Q: The target is a coil-containing protein from unclassified Caudoviricetes, possibly just one domain of it: MIKINRRVGMQAYTVGIAEGMTIDIISTLRSDFKKQLLINTAAKTGYMDEGELLEKTKTQSPKERAQTLALFREQAESAMLEAYLETCVTGWDVRDTDGVVVPFSIGELKKLFLTDENRHQVNDLIQISSREELFWIKETNEAIEQVKK

The starting binder is an antibody Fv: VH: DVQLQESGPSLVKPSQTLSLTCSVTGDSIKNQFWSWIRKFPGNRLEYMGYVWLFGFANYNPSLKSRISITRDTSKNQYYLDLNSVTTEDTATYYCANNNLDYWGQGTLVTVSA VL: DIVLTQSPATLSVTPGNSVSLSCRASQSVSDLLHWYQQKSHESPRLLIKYATTLESGIPSRFSGSGSGTDFTLSINSVETEDFGMYFCQQDYIFPATFGGGTKLEIK

Computed backbone of the complex, before any changes:
Amino acid sequence: MIKINRRVGMQAYTVGIAEGMTIDIISTLRSDFKKQLLINTAAKTGYMDEGELLEKTKTQSPKERAQTLALFREQAESAMLEAYLETCVTGWDVRDTDGVVVPFSIGELKKLFLTDENRHQVNDLIQISSREELFWIKETNEAIEQVKK
Amino acid sequence: DVQLQESGPSLVKPSQTLSLTCSVTGDSIKNQFWSWIRKFPGNRLEYMGYVWLFGFANYNPSLKSRISITRDTSKNQYYLDLNSVTTEDTATYYCANNNLDYWGQGTLVTVSA
Amino acid sequence: DIVLTQSPATLSVTPGNSVSLSCRASQSVSDLLHWYQQKSHESPRLLIKYATTLESGIPSRFSGSGSGTDFTLSINSVETEDFGMYFCQQDYIFPATFGGGTKLEIK
Repeated sequence: MIKINRRVGMQAYTVGIAEGMTIDIISTLRSDFKKQLLINTAAKTGYMDEGELLEKTKTQSPKERAQTLALFREQAESAMLEAYLETCVTGWDVRDTDGVVVPFSIGELKKLFLTDENRHQVNDLIQISSREELFWIKETNEAIEQVKK
Repeated sequence: DVQLQESGPSLVKPSQTLSLTCSVTGDSIKNQFWSWIRKFPGNRLEYMGYVWLFGFANYNPSLKSRISITRDTSKNQYYLDLNSVTTEDTATYYCANNNLDYWGQGTLVTVSA
Repeated sequence: DIVLTQSPATLSVTPGNSVSLSCRASQSVSDLLHWYQQKSHESPRLLIKYATTLESGIPSRFSGSGSGTDFTLSINSVETEDFGMYFCQQDYIFPATFGGGTKLEIK
């Protein structure tokens, strides 16, 4: 039987990130994340993906290819974190050290999360965003579960 | 639908590298997260880490630099390497999907002299 | 890491009676708390996802409740096939963690 994903409604999910501060995220499957990841990866590494890298380096020695692949993966991780923040975060409730609201922007979002201290939290957010059922409206979830039965 | 199967040695000597393979059938591994979990004697479960798109991986800090999770999309397989094992690494090792709703059957690995 | 504390460690029950198993998180995991059953020599089996949602194919005698830090798995009218280990698991903050388990055994 053909499986049809019926999109009735999708919503952001709110995650606590610090004392009284939150971030609103959406599904990686329902965003521009994959498209943006390819763009950012090409910009940082010179390759759009692992497949292109392997094809263009097939004349290198095994040692040289392993080094090139390791560098690609390091730079592509950075590209991944940026692409996620650029495409899967829709808002926040964040305040500076003086208690003043920081207006949401992609620039401010990156400044907060892409530090050595906070980068690991982006991996947590990506995993949450990968769970599509979390982002269904309650009525939509019930309808989809009934079709599965 | 999706089926996962662990394979590899059942006995590994201390200080060696434990290497396991998970073979996935019924779906491509290319665009999904794939996990390793282990269960120690005494029923303690530990999430070890995952591998994902382009070979990105994330590891439980408790395993630090001892762990490597890699993949080969042409074989539809992903792998666990755990370096410098001790008897405390004796466990049943499972591969699983991202939502942890599909698990392999598990493979017992004993670390013993 | 988020610590999940399950209680009791062992629960002895006569089939036909109902039971509740507790899972407490060291900090909020929102509703990203899941319940598994594991019988001897088997892989874990997902029962309840997102604290309250019954997984497809799981009998309706299983139910979950709670949010934040305190969660409960309930089994109405325990059947002989239900004996085994039960684990809670969170994946709100990496790494995912599991509770120490509750053994459900025949009284």

Where do they meet?

A: Mostly along the target's helices. On the heavy chain (HC), CDR-H2 covers a hydrophobic patch that includes target L37, F72, M80 and I126. The light chain (LC) meets target I128, L134, R131, E133 and the strand from Y13 to G16. Numbering is sequential along each chain. All structures and binding effects here are computed and remain experimentally untested. Each trial is compared with the parent, the best design so far.

Q: Would you expect HC F56L to help this binder engage the target?

A: No, it should hinder engagement greatly. In the parent, this CDR-H2 ring rests against target E77 and M80. With the smaller leucine there is no reliable pose, so no new contacts can explain the drop.

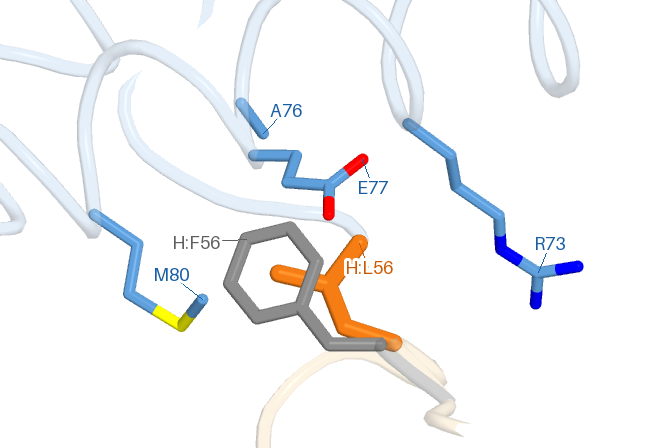
HC F56L overlaid on the parent's pose near target R73, A76, E77 and M80, with the old side chain gray, the new one orange and target residues blue. Only one of the repeated predictions is pictured each time, with dashes for its possible hydrogen bonds; the text goes by what most predictions agree on, which may be fewer bonds.

Q: Does LC L32V raise, lower or preserve binding?

A: It lowers predicted binding sharply. This CDR-L1 leucine nestles against target I128 and L134, and the variant has no dependable pose. Valine is also hydrophobic, but may be too short to reach them.

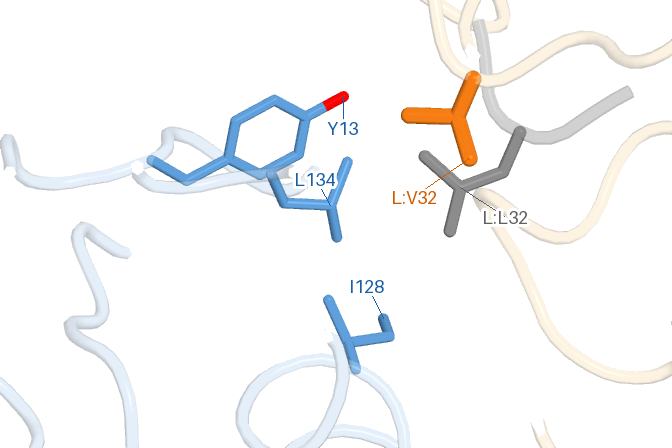
LC L32V with target Y13, I128 and L134.

Q: Weaker or stronger: the binder with LC L32P?

A: Weaker, in the prediction. Proline loses target I128 and only grazes Y13 and L134. Like valine, it probably lacks leucine's reach.

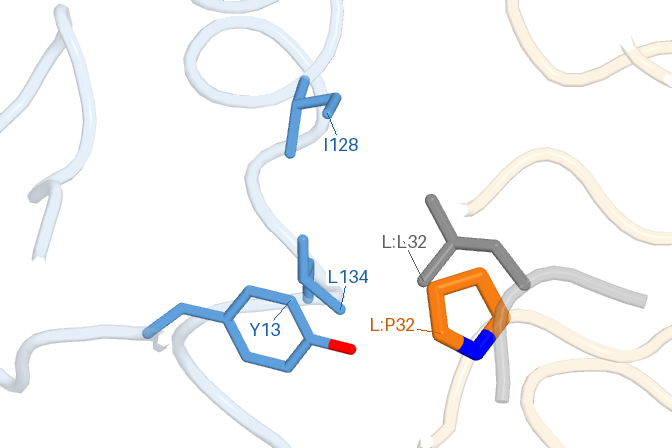
LC L32P with target Y13, I128 and L134.

Q: Is HC N31D likely to make the binder stickier?

A: Yes, likely stickier. The CDR-H1 asparagine has no steady target contact, while aspartate lies against target K34 and forms a salt bridge with it. The backbone of HC F54 also gains a hydrogen bond to target E50. Adding a complementary charge at almost the same size plausibly explains the gain. This design becomes the parent.

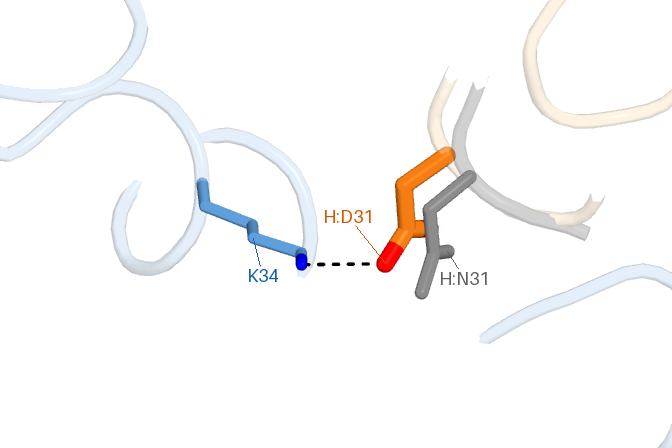
HC N31D with target K34.

Q: Would you expect HC N98G to help engagement?

A: No, predicted engagement is about the same. This CDR-H3 asparagine hydrogen-bonds to target Q127, S130 and R131, whereas glycine merely brushes R131. Such bonds may earn little over bonds to water. The parent keeps N98.

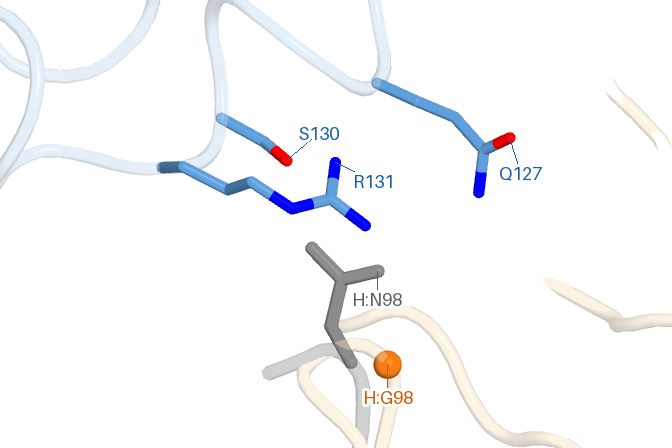
HC N98G with target Q127, S130 and R131.

Q: Does LC Y92N raise, lower or preserve binding?

A: It is predicted to lower it. The CDR-L3 tyrosine covers target V15 and I128 and hydrogen-bonds to the G16 backbone. Asparagine makes only glancing contact with target D124 and I128, and HC D31 no longer nestles against target K34. The site seems to need a large ring with a polar tip.

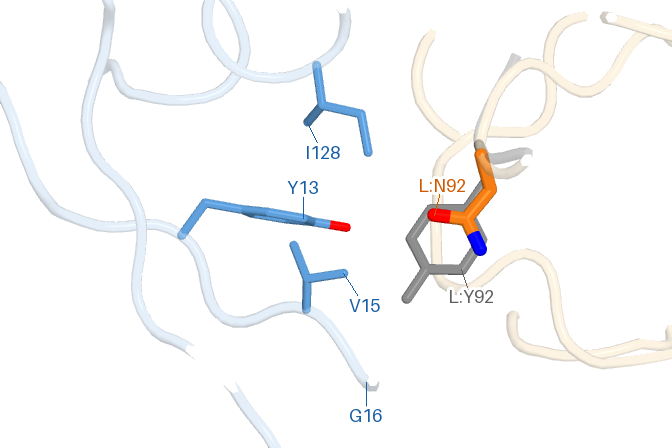
LC Y92N with target Y13, V15, G16 and I128.

Q: Weaker or stronger with LC S56H?

A: Neither, as modelled. Serine and histidine at this CDR-L2 position both touch target K148. Elsewhere, HC K30 gains a salt bridge to target D49 and LC K49 settles against target E133, while HC D31 loses close packing with target K34. With no clear net gain, the parent stays.

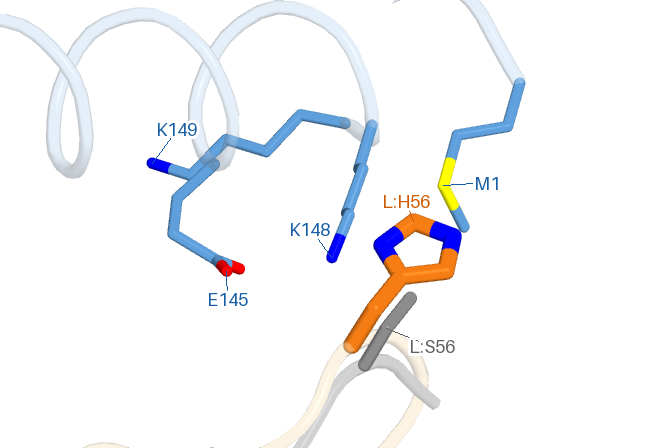
LC S56H with target M1, E145, K148 and K149.

Q: Is HC F56L likely to make the binder stickier now that the parent carries HC D31?

A: Yes, likely stickier, and the swap is carried forward. Leucine keeps the ring's contacts with target R73, E77 and M80, giving up A76, and HC K30 gains a salt bridge to target D49.

Only HC N31D separates this from the earlier trial of the same swap. Perhaps the bridge to target K34 steadies the pose enough for leucine to fit, though the contacts don't establish that.

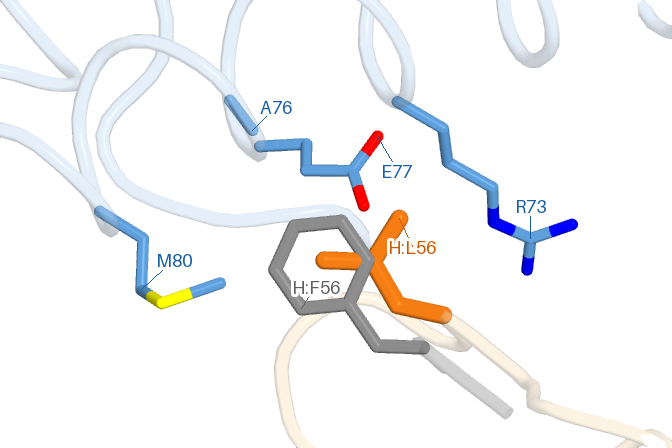
HC F56L with target R73, A76, E77 and M80.

Q: Would you expect HC G55D to help engagement?

A: No, it should hinder it. This CDR-H2 glycine hydrogen-bonds through its backbone to target E50. Aspartate gains a salt bridge to target R73, but loses that bond and puts a negative charge beside E50. The bridges from HC K30 and D31 vanish too, as does HC F54's contact with target D49. The new charge pair apparently cannot repay the disruption.

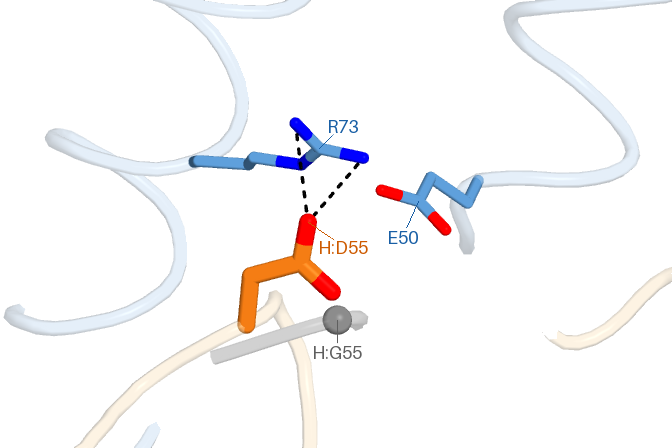
HC G55D with target E50 and R73.

Q: Does LC K49I raise, lower or preserve binding?

A: It lowers predicted binding greatly, leaving no trustworthy pose. In the starting complex, this framework lysine forms salt bridges with target E133 and E145, despite the like charge of target K148 nearby. Isoleucine cannot pair with those acids, which is the probable cost.

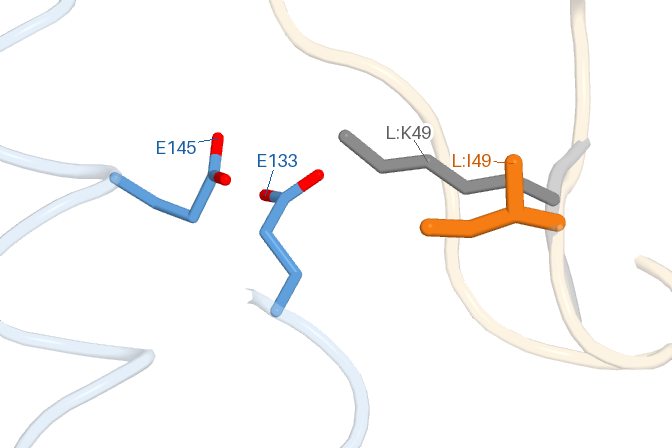
LC K49I overlaid on the parent's pose near target E133 and E145.

Q: Weaker or stronger with HC G55W?

A: Weaker, by prediction. Tryptophan spreads over target E50, L53, L54, L69 and F72, yet the backbone bond to E50 goes, and HC L56 loses target R73. Since aspartate also drops that bond, the loop may depend on glycine's small size and backbone freedom.

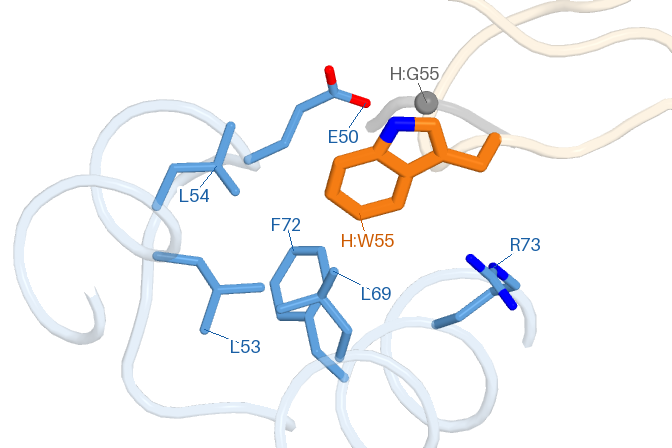
HC G55W with target E50, L53, L54, L69, F72 and R73.

Q: Is HC F54Y likely to make the binder stickier?

A: No, likely less sticky. The CDR-H2 phenylalanine sits among target L37, T41, D49, F72 and A76. Tyrosine keeps most of this and the backbone bond to target R73, but loses T41, while HC K30 loses its bridge to D49. A hydroxyl may be awkward in this largely hydrophobic pocket.

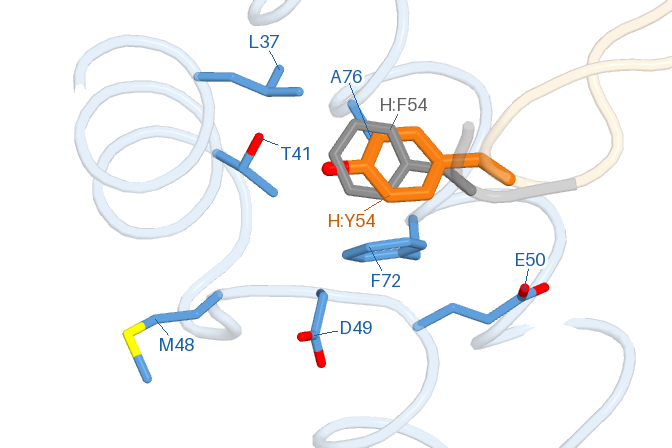
HC F54Y with target L37, T41, M48, D49, E50, F72 and A76.

Q: Would you expect LC F94L to help engagement?

A: No, engagement seems unaffected in the prediction. In the parent, this CDR-L3 ring only skims target D124 and Q127. Leucine sits closer against them and N123, with a backbone hydrogen bond to D124, and HC N98 gains a bond to target R131. The added contacts bring no evident benefit, so the parent keeps F94.

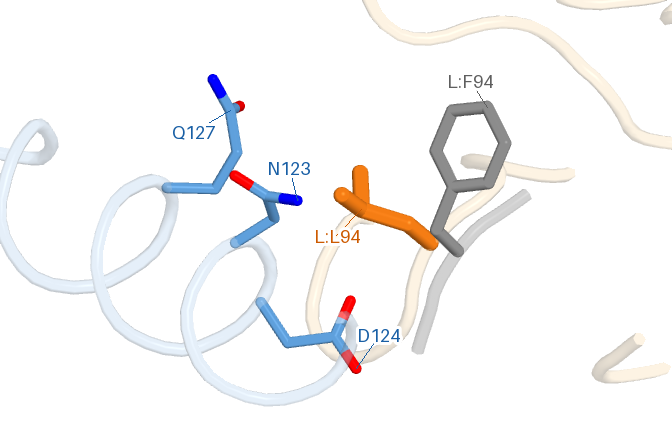
LC F94L with target N123, D124 and Q127.

Q: Does HC W52Y raise, lower or preserve binding?

A: It raises predicted binding and gives the new parent. Both rings at this CDR-H2 position lie against target M80 and I126, so local contacts don't explain the gain. LC K49 and Y50 now press against target E133, suggesting that the smaller ring lets the Fv seat better.

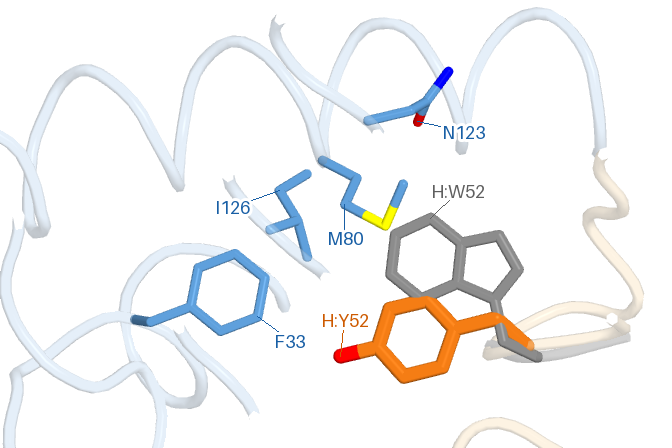
HC W52Y with target F33, M80, N123 and I126.

Q: Weaker or stronger with HC F54Y on this parent?

A: Weaker again, as modelled. Tyrosine now hydrogen-bonds to target T41 instead of resting against it, but the backbone bond to target E50 is lost, and LC K49 packs less closely with target E133. Even with a polar partner on offer, the pocket appears to prefer phenylalanine.

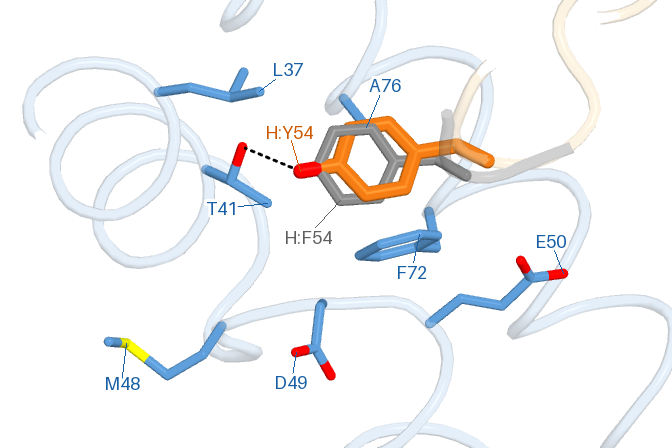
HC F54Y with target L37, T41, M48, D49, E50, F72 and A76.

Q: Is LC S30D likely to make the binder stickier?

A: No, likely far less sticky. Serine and aspartate at this CDR-L1 position both hydrogen-bond to target Y13, so that contact does not explain it. The heavy chain's contacts shift: HC L53 and F54 pick up target M80, and HC L56 reaches target N123. HC F54 leaves target T41, and the bridges from HC K30 and D31 break. The added charge may disturb the whole pose.

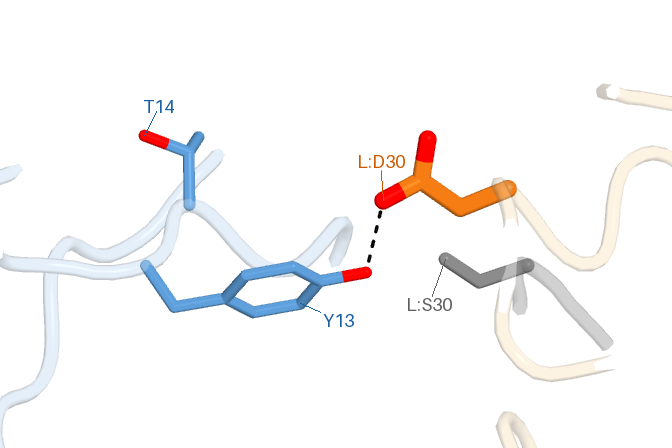
LC S30D with target Y13 and T14.

Q: Would you expect HC L56F to help engagement?

A: No, it should hinder it. Leucine touches target R73, E77 and M80. The restored ring keeps E77 and reaches target N123, but loses R73 and M80. Leucine seems the better fit in the designs carrying HC D31.

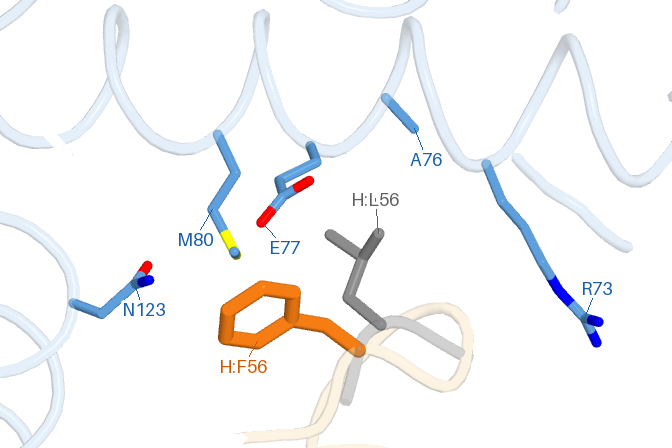
HC L56F with target R73, A76, E77, M80 and N123.

Q: Which design comes out best?

A: The one with HC N31D + W52Y + F56L. It is predicted to bind far better than the start, with a confidently modelled interface.

Its sequence is: VH: DVQLQESGPSLVKPSQTLSLTCSVTGDSIKDQFWSWIRKFPGNRLEYMGYVYLFGLANYNPSLKSRISITRDTSKNQYYLDLNSVTTEDTATYYCANNNLDYWGQGTLVTVSA VL: DIVLTQSPATLSVTPGNSVSLSCRASQSVSDLLHWYQQKSHESPRLLIKYATTLESGIPSRFSGSGSGTDFTLSINSVETEDFGMYFCQQDYIFPATFGGGTKLEIK

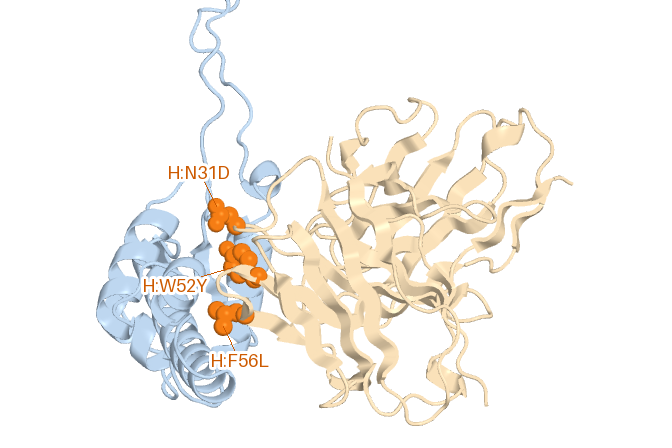
The whole final complex, with the target pale blue, the binder pale orange and side chains that differ from the start as orange spheres.

Q: What does this target want from a binder?

A: The predictions favor closely fitted hydrophobic side chains flanked by complementary charges. In CDR-H2, that means phenylalanine at HC 54 against target L37, F72 and A76, tyrosine at HC 52 against target M80 and I126, and glycine at HC 55. Leucine suits HC 56, but only in designs with aspartate at HC 31, which pairs with target K34. HC K30 and R71 meet target D49 and E50, though neither is swapped here.

On the light chain, they favor leucine at LC 32 for target I128 and L134, tyrosine at LC 92 for target V15 and G16, and lysine at LC 49 for target E133. HC 98, LC 56 and LC 94 tolerate the swaps tried.

They argue against shortening LC 32 or 92, removing the charge at LC 49, placing an acid at LC 30, and adding a hydroxyl at HC 54 or a side chain at HC 55, even where the swap brings new contacts.